# Residue replacements in a minibinder against a bacterial MerR-type protein

The starting design is a 65-residue minibinder with two helices, directed at a bacterial HTH merR-type domain-containing protein.

Target sequence: MTEELTVLTGTLLDEDIRCSLGDLCRICNVSAEFIHDMIEEGVITPVGRTPRQWRFGCTEIRRVQITLRLQRDLRINLPGCALVLDLLEELEELRRLHRR

Starting design: SKKKREEFVEKLNELATEISALRKKMKRKIESGDADDDELDDLRDEIESLLEKVIDLIEDYIKNN

Co-folded model of the target and the binder:
């Protein structure tokens, strides 16, 4: 699909998807190399094909922040952090459905 | 204890690394078009087996700590 459709979809579905790679690095105080590693391991997923075009939403910011705590406090590696984040999101969804 | 927590994390990291490698292998086969349905099913089964071990590891740690 075209760039225009991608932008409209992002704007309509997630108003927070606006952070560049540089913004994410500054917000979370991490290197671009670390962000690349997180993408490789599936911890976060950008919108866009190249690093210059990458955009990240609030979900990705939260995942970076949790990952930093998991590594610092528990020494869980990046593949482990990806698993933990996915499980936490599944648990949050189950709790939301039970509450309604 | 600290020693039991470190052993738990070591095993978690090992399982997670193995799962990551299998997921990357699946992704490469799908993207290349070389994917055979039986091969993909075998890889999925292997990942599911490892995820069960992760769940068992977590449950075991919680029960004993």
């Amino acid at each position: 699909m075209t760039e225009e459709l991608t932008v409209l979809t992002g704007t309509l579905l997630d108003e927070d998807i606006r952070c560049s790679l540089g913004d994410l690095c500054r917000i979370c105080n991490v290197s671009a190399e670390f962000i690349h590693d997180m993408i490789e391991e599936g911890v976060i997923t950008p919108v866009g094909r190249t690093p210059r075009q990458w955009r990240f939403g609030c979900t990705e910011i939260r995942r970076v922040q949790i990952t930093l705590r998991l590594q610092r406090d528990l020494r869980i590696n990046l593949p482990g952090c990806a698993l933990v984040l996915d499980l936490l999101e599944e648990l949050e969804e189950l709790r939301r459905l039970h509450r309604r | 204890s600290k020693k039991k927590r470190e052993e738990f994390v070591e095993k978690l990291n090992e399982l997670a690394t193995e799962i990551s490698a299998l997921r990357k292998k699946m992704k490469r086969k799908i993207e290349s078009g070389d994917a055979d349905d039986d091969e993909l099913d075998d890889l999925r089964d292997e990942i599911e087996s490892l995820l069960e071990k992760v769940i068992d590891l977590i449950e075991d740690y919680i029960k004993n700590n």

Helix 1 forms the interface. Its Val9, Leu12, Ala16 and Ile19 cover target Ile76, Pro79 and Leu83. Binder Asn13 and Thr17 hydrogen-bond to the target's Arg75–Asn77 loop, while Ser20 and Lys24 engage its acidic Glu40–Glu41 pair.

All structures and effects described here are computed, and no binding has been measured. Each step modifies the best design so far, called the parent sequence.

## Step 1: lysine in place of Leu51

The binder bearing Lys51 is predicted to outperform the parent sequence and is carried forward. On helix 2, leucine only grazes target Leu83, and lysine finds no stable partner. Leu83 now packs against binder Val54 instead of Ala16, so the benefit may be indirect.

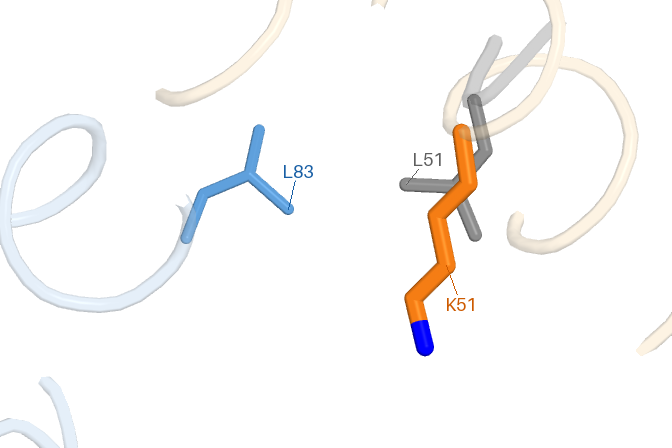
Lysine in place of Leu51 near target Leu83, with the old side chain gray, the new one orange and target residues blue. Only one of the repeated predictions is pictured each time, with dashes for its possible hydrogen bonds; the discussion ignores those that don't recur across predictions.

## Step 2: glycine in place of Ala16

The Gly16 variant is dropped, with far worse predicted binding. Alanine rests against target Pro79, whereas the variant cannot be placed reliably. Glycine removes a methyl group and tends to loosen helices, either of which may matter in this particular parent sequence.

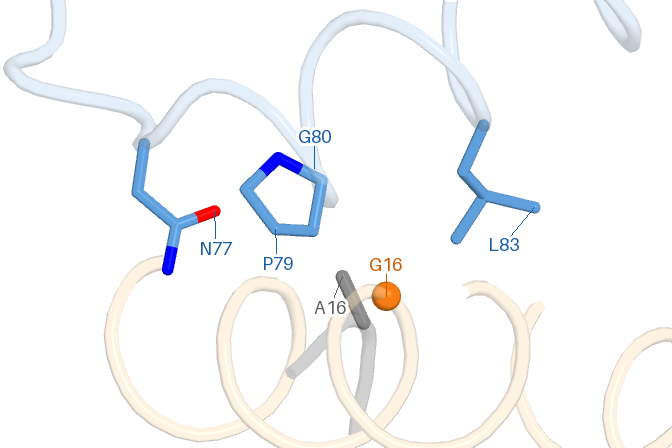
Glycine in place of Ala16, with target Asn77, Pro79, Gly80 and Leu83.

## Step 3: glutamine in place of Lys24

Against the parent sequence, Gln24 is predicted to underperform and is discarded. Lysine packs against target Glu40 and forms a salt bridge with Glu41. Neutral glutamine offers only a hydrogen bond to the Glu40 backbone, suggesting that this acidic patch prefers a positive charge.

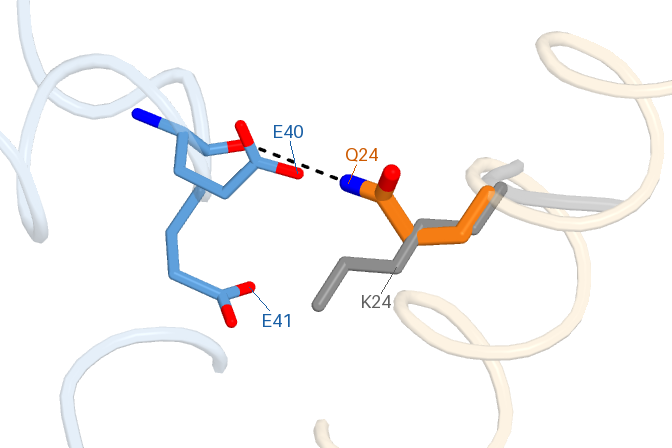
Glutamine in place of Lys24, with target Glu40 and Glu41.

## Step 4: aspartate in place of Arg23, serine in place of Lys24, threonine in place of Val54

These replacements produce much weaker predicted binding and are rejected. No dependable pose emerges. Arg23 has no persistent contact to lose, but serine cannot reproduce Lys24's salt bridge to target Glu41, and threonine adds polarity where Val54 meets target Leu83. Their effects cannot be separated.

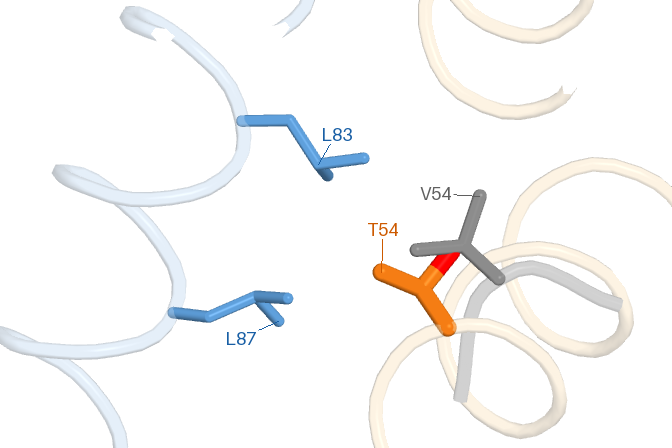
Threonine in place of Val54, with target Leu83 and Leu87.

## Step 5: isoleucine in place of Val9, serine in place of Thr17, leucine in place of Lys51

The binder bearing this set is predicted to fall far below the parent sequence, which stays. Its placement is uncertain. The set alters Val9's packing against target Ile76 and Thr17's hydrogen bond to target Asn77, and reverses step 1. The contacts do not explain so large a loss.

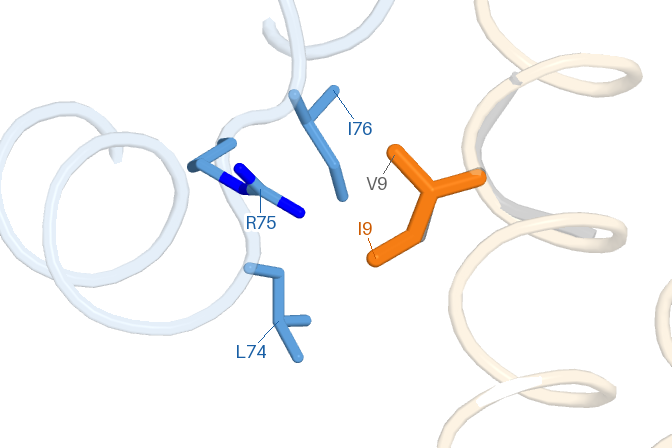
Isoleucine in place of Val9, with target Leu74, Arg75 and Ile76.

## Step 6: methionine in place of Val9, tyrosine in place of Asn13 and of Ser20

This variant is dropped, as it is expected to bind far worse. In the parent sequence, Val9 touches target Ile76, Asn13 hydrogen-bonds to the backbone of target Arg75 and Asn77, and Ser20 bonds to target Glu41. Larger side chains may crowd these sites, though no reliable pose confirms this.

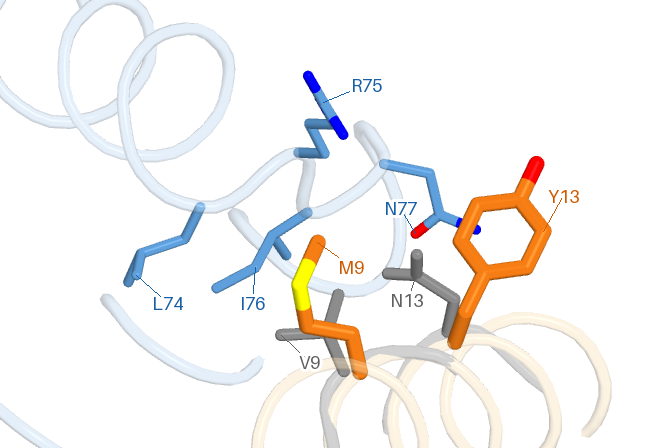
Tyrosine in place of Asn13 and methionine in place of Val9, laid onto the parent's pose, with target Leu74, Arg75, Ile76 and Asn77.

## Step 7: phenylalanine in place of Leu12

Against the parent sequence, Phe12 comes out ahead in the prediction and is retained. Leucine reaches only target Ile76, while the aromatic ring also covers Gly80, Leu83 and Val84. Gly80 has no side chain, probably leaving a hydrophobic hollow that the ring fills more completely.

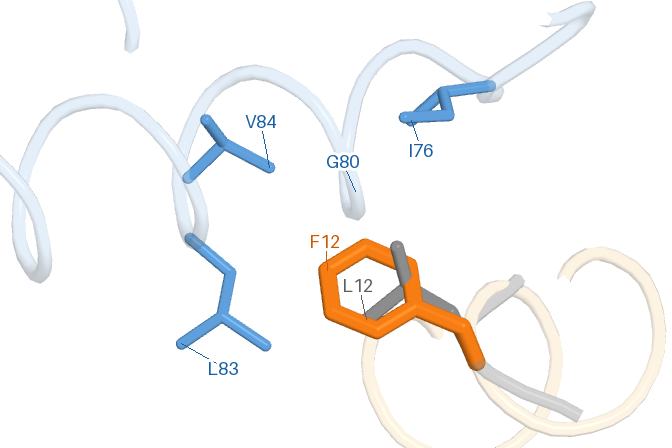
Phenylalanine in place of Leu12, with target Ile76, Gly80, Leu83 and Val84.

## Step 8: arginine in place of Lys27

Arg27 leaves predicted binding essentially unaltered and is not adopted. Lysine has no lasting contact, whereas arginine forms a salt bridge and a backbone hydrogen bond with target Glu40. Competition from water at the interface edge may offset these additions.

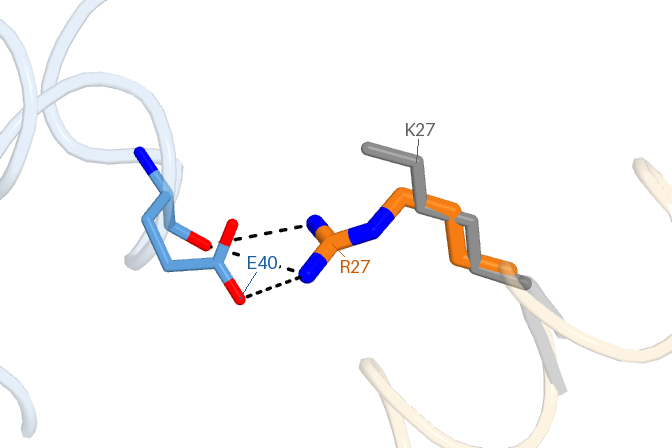
Arginine in place of Lys27, with target Glu40.

## Step 9: aspartate in place of Glu14, asparagine in place of Thr17, glutamine in place of Glu18

The binder bearing these replacements is predicted to underperform the parent sequence and is set aside. Asn17 preserves the hydrogen bond to target Asn77, and positions 14 and 18 have no consistent partner before or after. The contacts leave the decline unexplained.

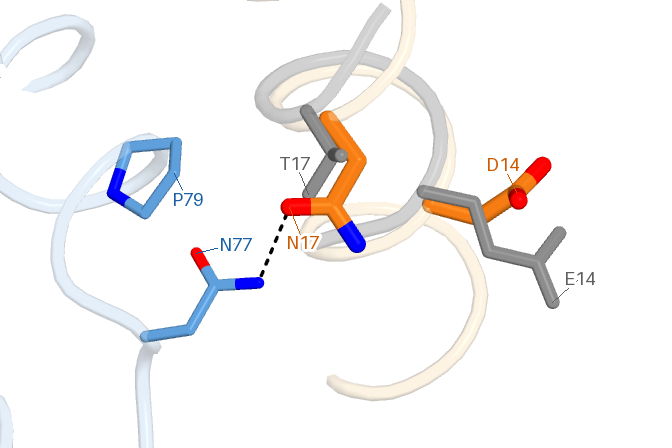
Asparagine in place of Thr17 and aspartate in place of Glu14, with target Asn77 and Pro79.

## Step 10: leucine in place of Phe12, aspartate in place of Ser20, alanine in place of Val54

This variant is dropped, with far worse modelled binding. No trustworthy pose is found. It gives up the Phe12 ring and shortens a side chain touching target Leu83. It also turns the hydrogen-bond partner of target Glu41 into a potentially repulsive acid. No single cause is isolated.

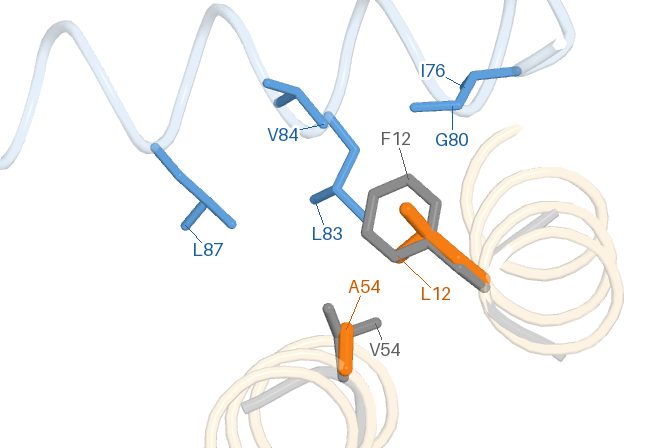
Leucine in place of Phe12 and alanine in place of Val54, with target Ile76, Gly80, Leu83, Val84 and Leu87.

## Step 11: tyrosine in place of Phe12, aspartate in place of Ser20, glutamine in place of Arg23

Against the parent sequence, this set is predicted to underperform severely and is rejected. The binding mode is again unresolved. Tyrosine could bury a hydroxyl in the hydrophobic site, and Asp20 could repel target Glu41. Arg23 has no regular partner to lose.

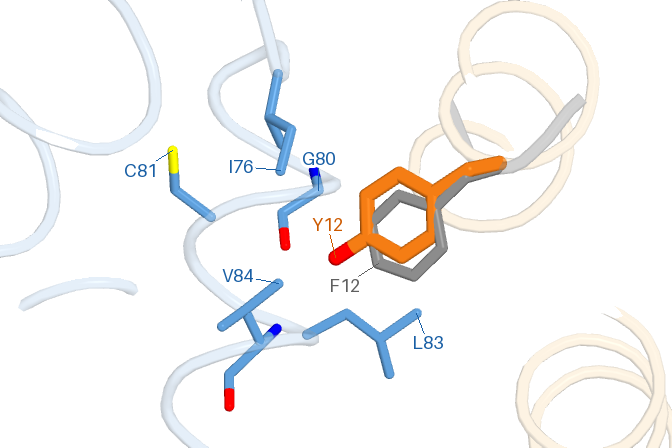
Tyrosine in place of Phe12, laid onto the parent's pose, with target Ile76, Gly80, Cys81, Leu83 and Val84.

## Step 12: glutamine in place of Asn13

Gln13 produces much weaker predicted binding and is discarded. It still packs against target Ile76 and Asn77 and bonds to the Asn77 backbone, but loses the hydrogen bond to the Arg75 backbone. The extra methylene probably leaves the amide unable to bridge both points on the loop.

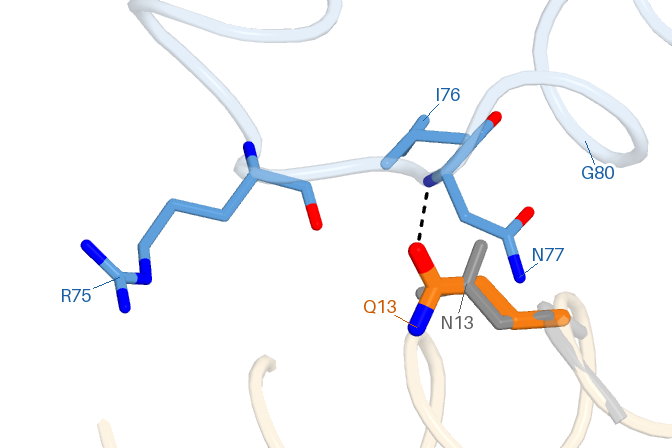
Glutamine in place of Asn13, with target Arg75, Ile76, Asn77 and Gly80.

## Step 13: glutamate in place of Lys25, alanine in place of Val54

The binder bearing this pair is predicted to outperform the parent sequence and succeeds it. Position 25 remains without a steady contact. Ala54 largely withdraws from target Leu83, while binder Ile55 now meets target Leu87. Helix 2 may settle closer, but neither replacement can be credited alone.

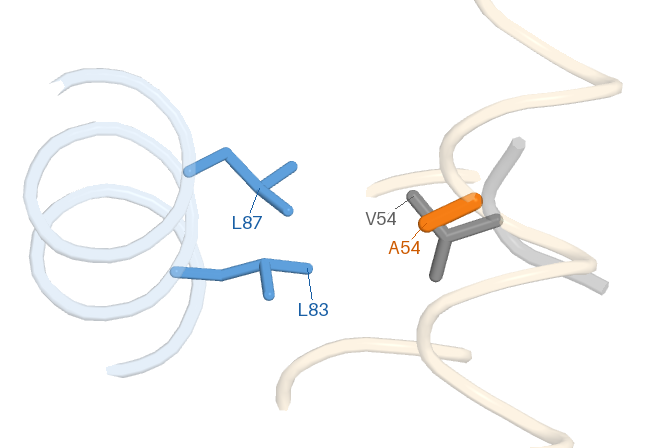
Alanine in place of Val54, with target Leu83 and Leu87.

## Step 14: arginine in place of Ala16, glutamate in place of Ala54

This variant is dropped, being expected to bind far worse. It has no well-defined pose. Ala16 lies against target Pro79 and Leu83, and Ala54 just brushes Leu83. Long charged side chains probably fit this nonpolar surface poorly.

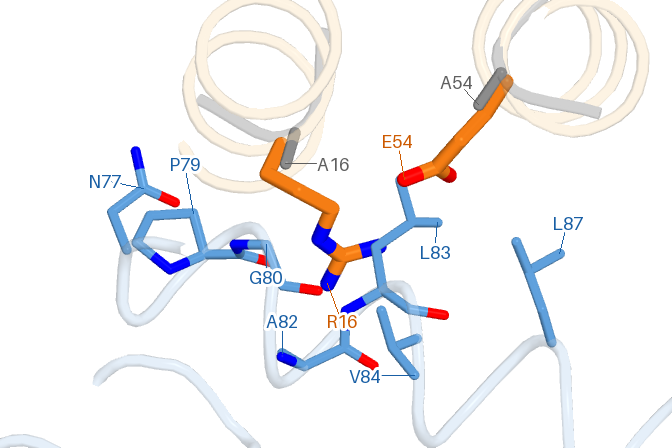
Arginine in place of Ala16 and glutamate in place of Ala54, laid onto the parent's pose, with target Asn77, Pro79, Gly80, Ala82, Leu83, Val84 and Leu87.

## Step 15: leucine in place of Arg5, glycine in place of Ala16, alanine in place of Lys63

Against the parent sequence, this set is predicted to do better and is carried forward. Leu5 packs against target Leu74, which arginine only skims, a plausible hydrophobic gain. Gly16 lightly touches target Pro79, Gly80 and Leu83, and position 63 has no steady contact. Binder Glu48 approaches the like-charged target Glu90. Given step 2, glycine's acceptability evidently depends on the surrounding sequence.

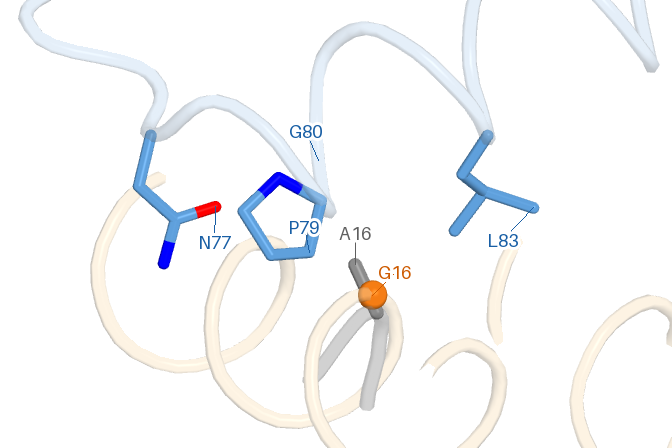
Glycine in place of Ala16, with target Asn77, Pro79, Gly80 and Leu83.

## Step 16: aspartate in place of Phe12, histidine in place of Asn13

These replacements produce much weaker predicted binding and are rejected. The variant cannot be positioned with confidence. Aspartate puts a charge where the ring fills the hydrophobic site, and histidine is unlikely to reproduce Asn13's bonds to the target loop.

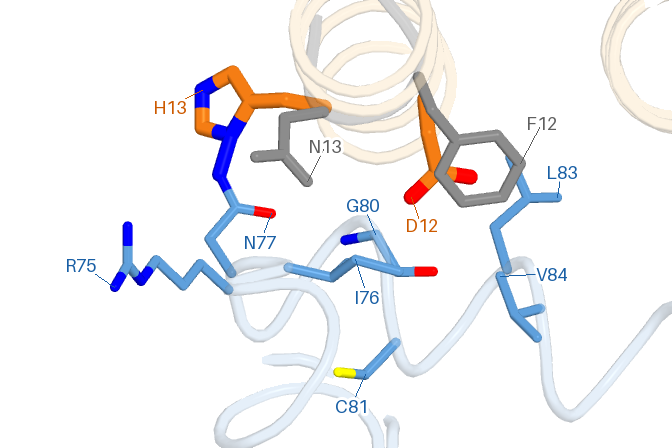
Aspartate in place of Phe12 and histidine in place of Asn13, with target Arg75, Ile76, Asn77, Gly80, Cys81, Leu83 and Val84.

## Final design and the target's preferences

The best design comes from step 15 and carries Leu5, Phe12, Gly16, Glu25, Lys51, Ala54 and Ala63. It is predicted to bind far better than the starting design, through a confidently modelled interface.

Final design: SKKKLEEFVEKFNELGTEISALRKEMKRKIESGDADDDELDDLRDEIESLKEKAIDLIEDYIANN

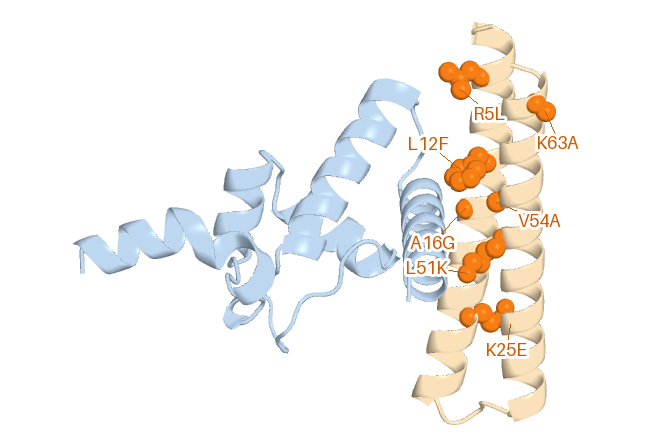
The final complex, with the target pale blue, the binder pale orange and side chains differing from the start as orange spheres.

The predictions favor a hydrophobic face centered on binder Phe12, which covers target Ile76, Gly80, Leu83 and Val84. Binder Leu5, Val9, Ile19 and Ile55 extend it over target Leu74, Ile76, Leu83 and Leu87, respectively. Asparagine at binder position 13 suits the target's loop backbone, and small residues suit positions 16 and 54.

Around this face, the modelled partners complement the target's acids: binder Ser20 bonds to Glu41, Lys24 pairs with Glu40 and Glu41, Arg23 with Asp86, and Lys51 with Glu90. The predictions argue against lengthening Asn13 or neutralizing Lys24. Less certainly, since these occur only in combinations, they disfavor polar groups at binder position 12, acids or bulk at 20, and long charged side chains at 16 and 54.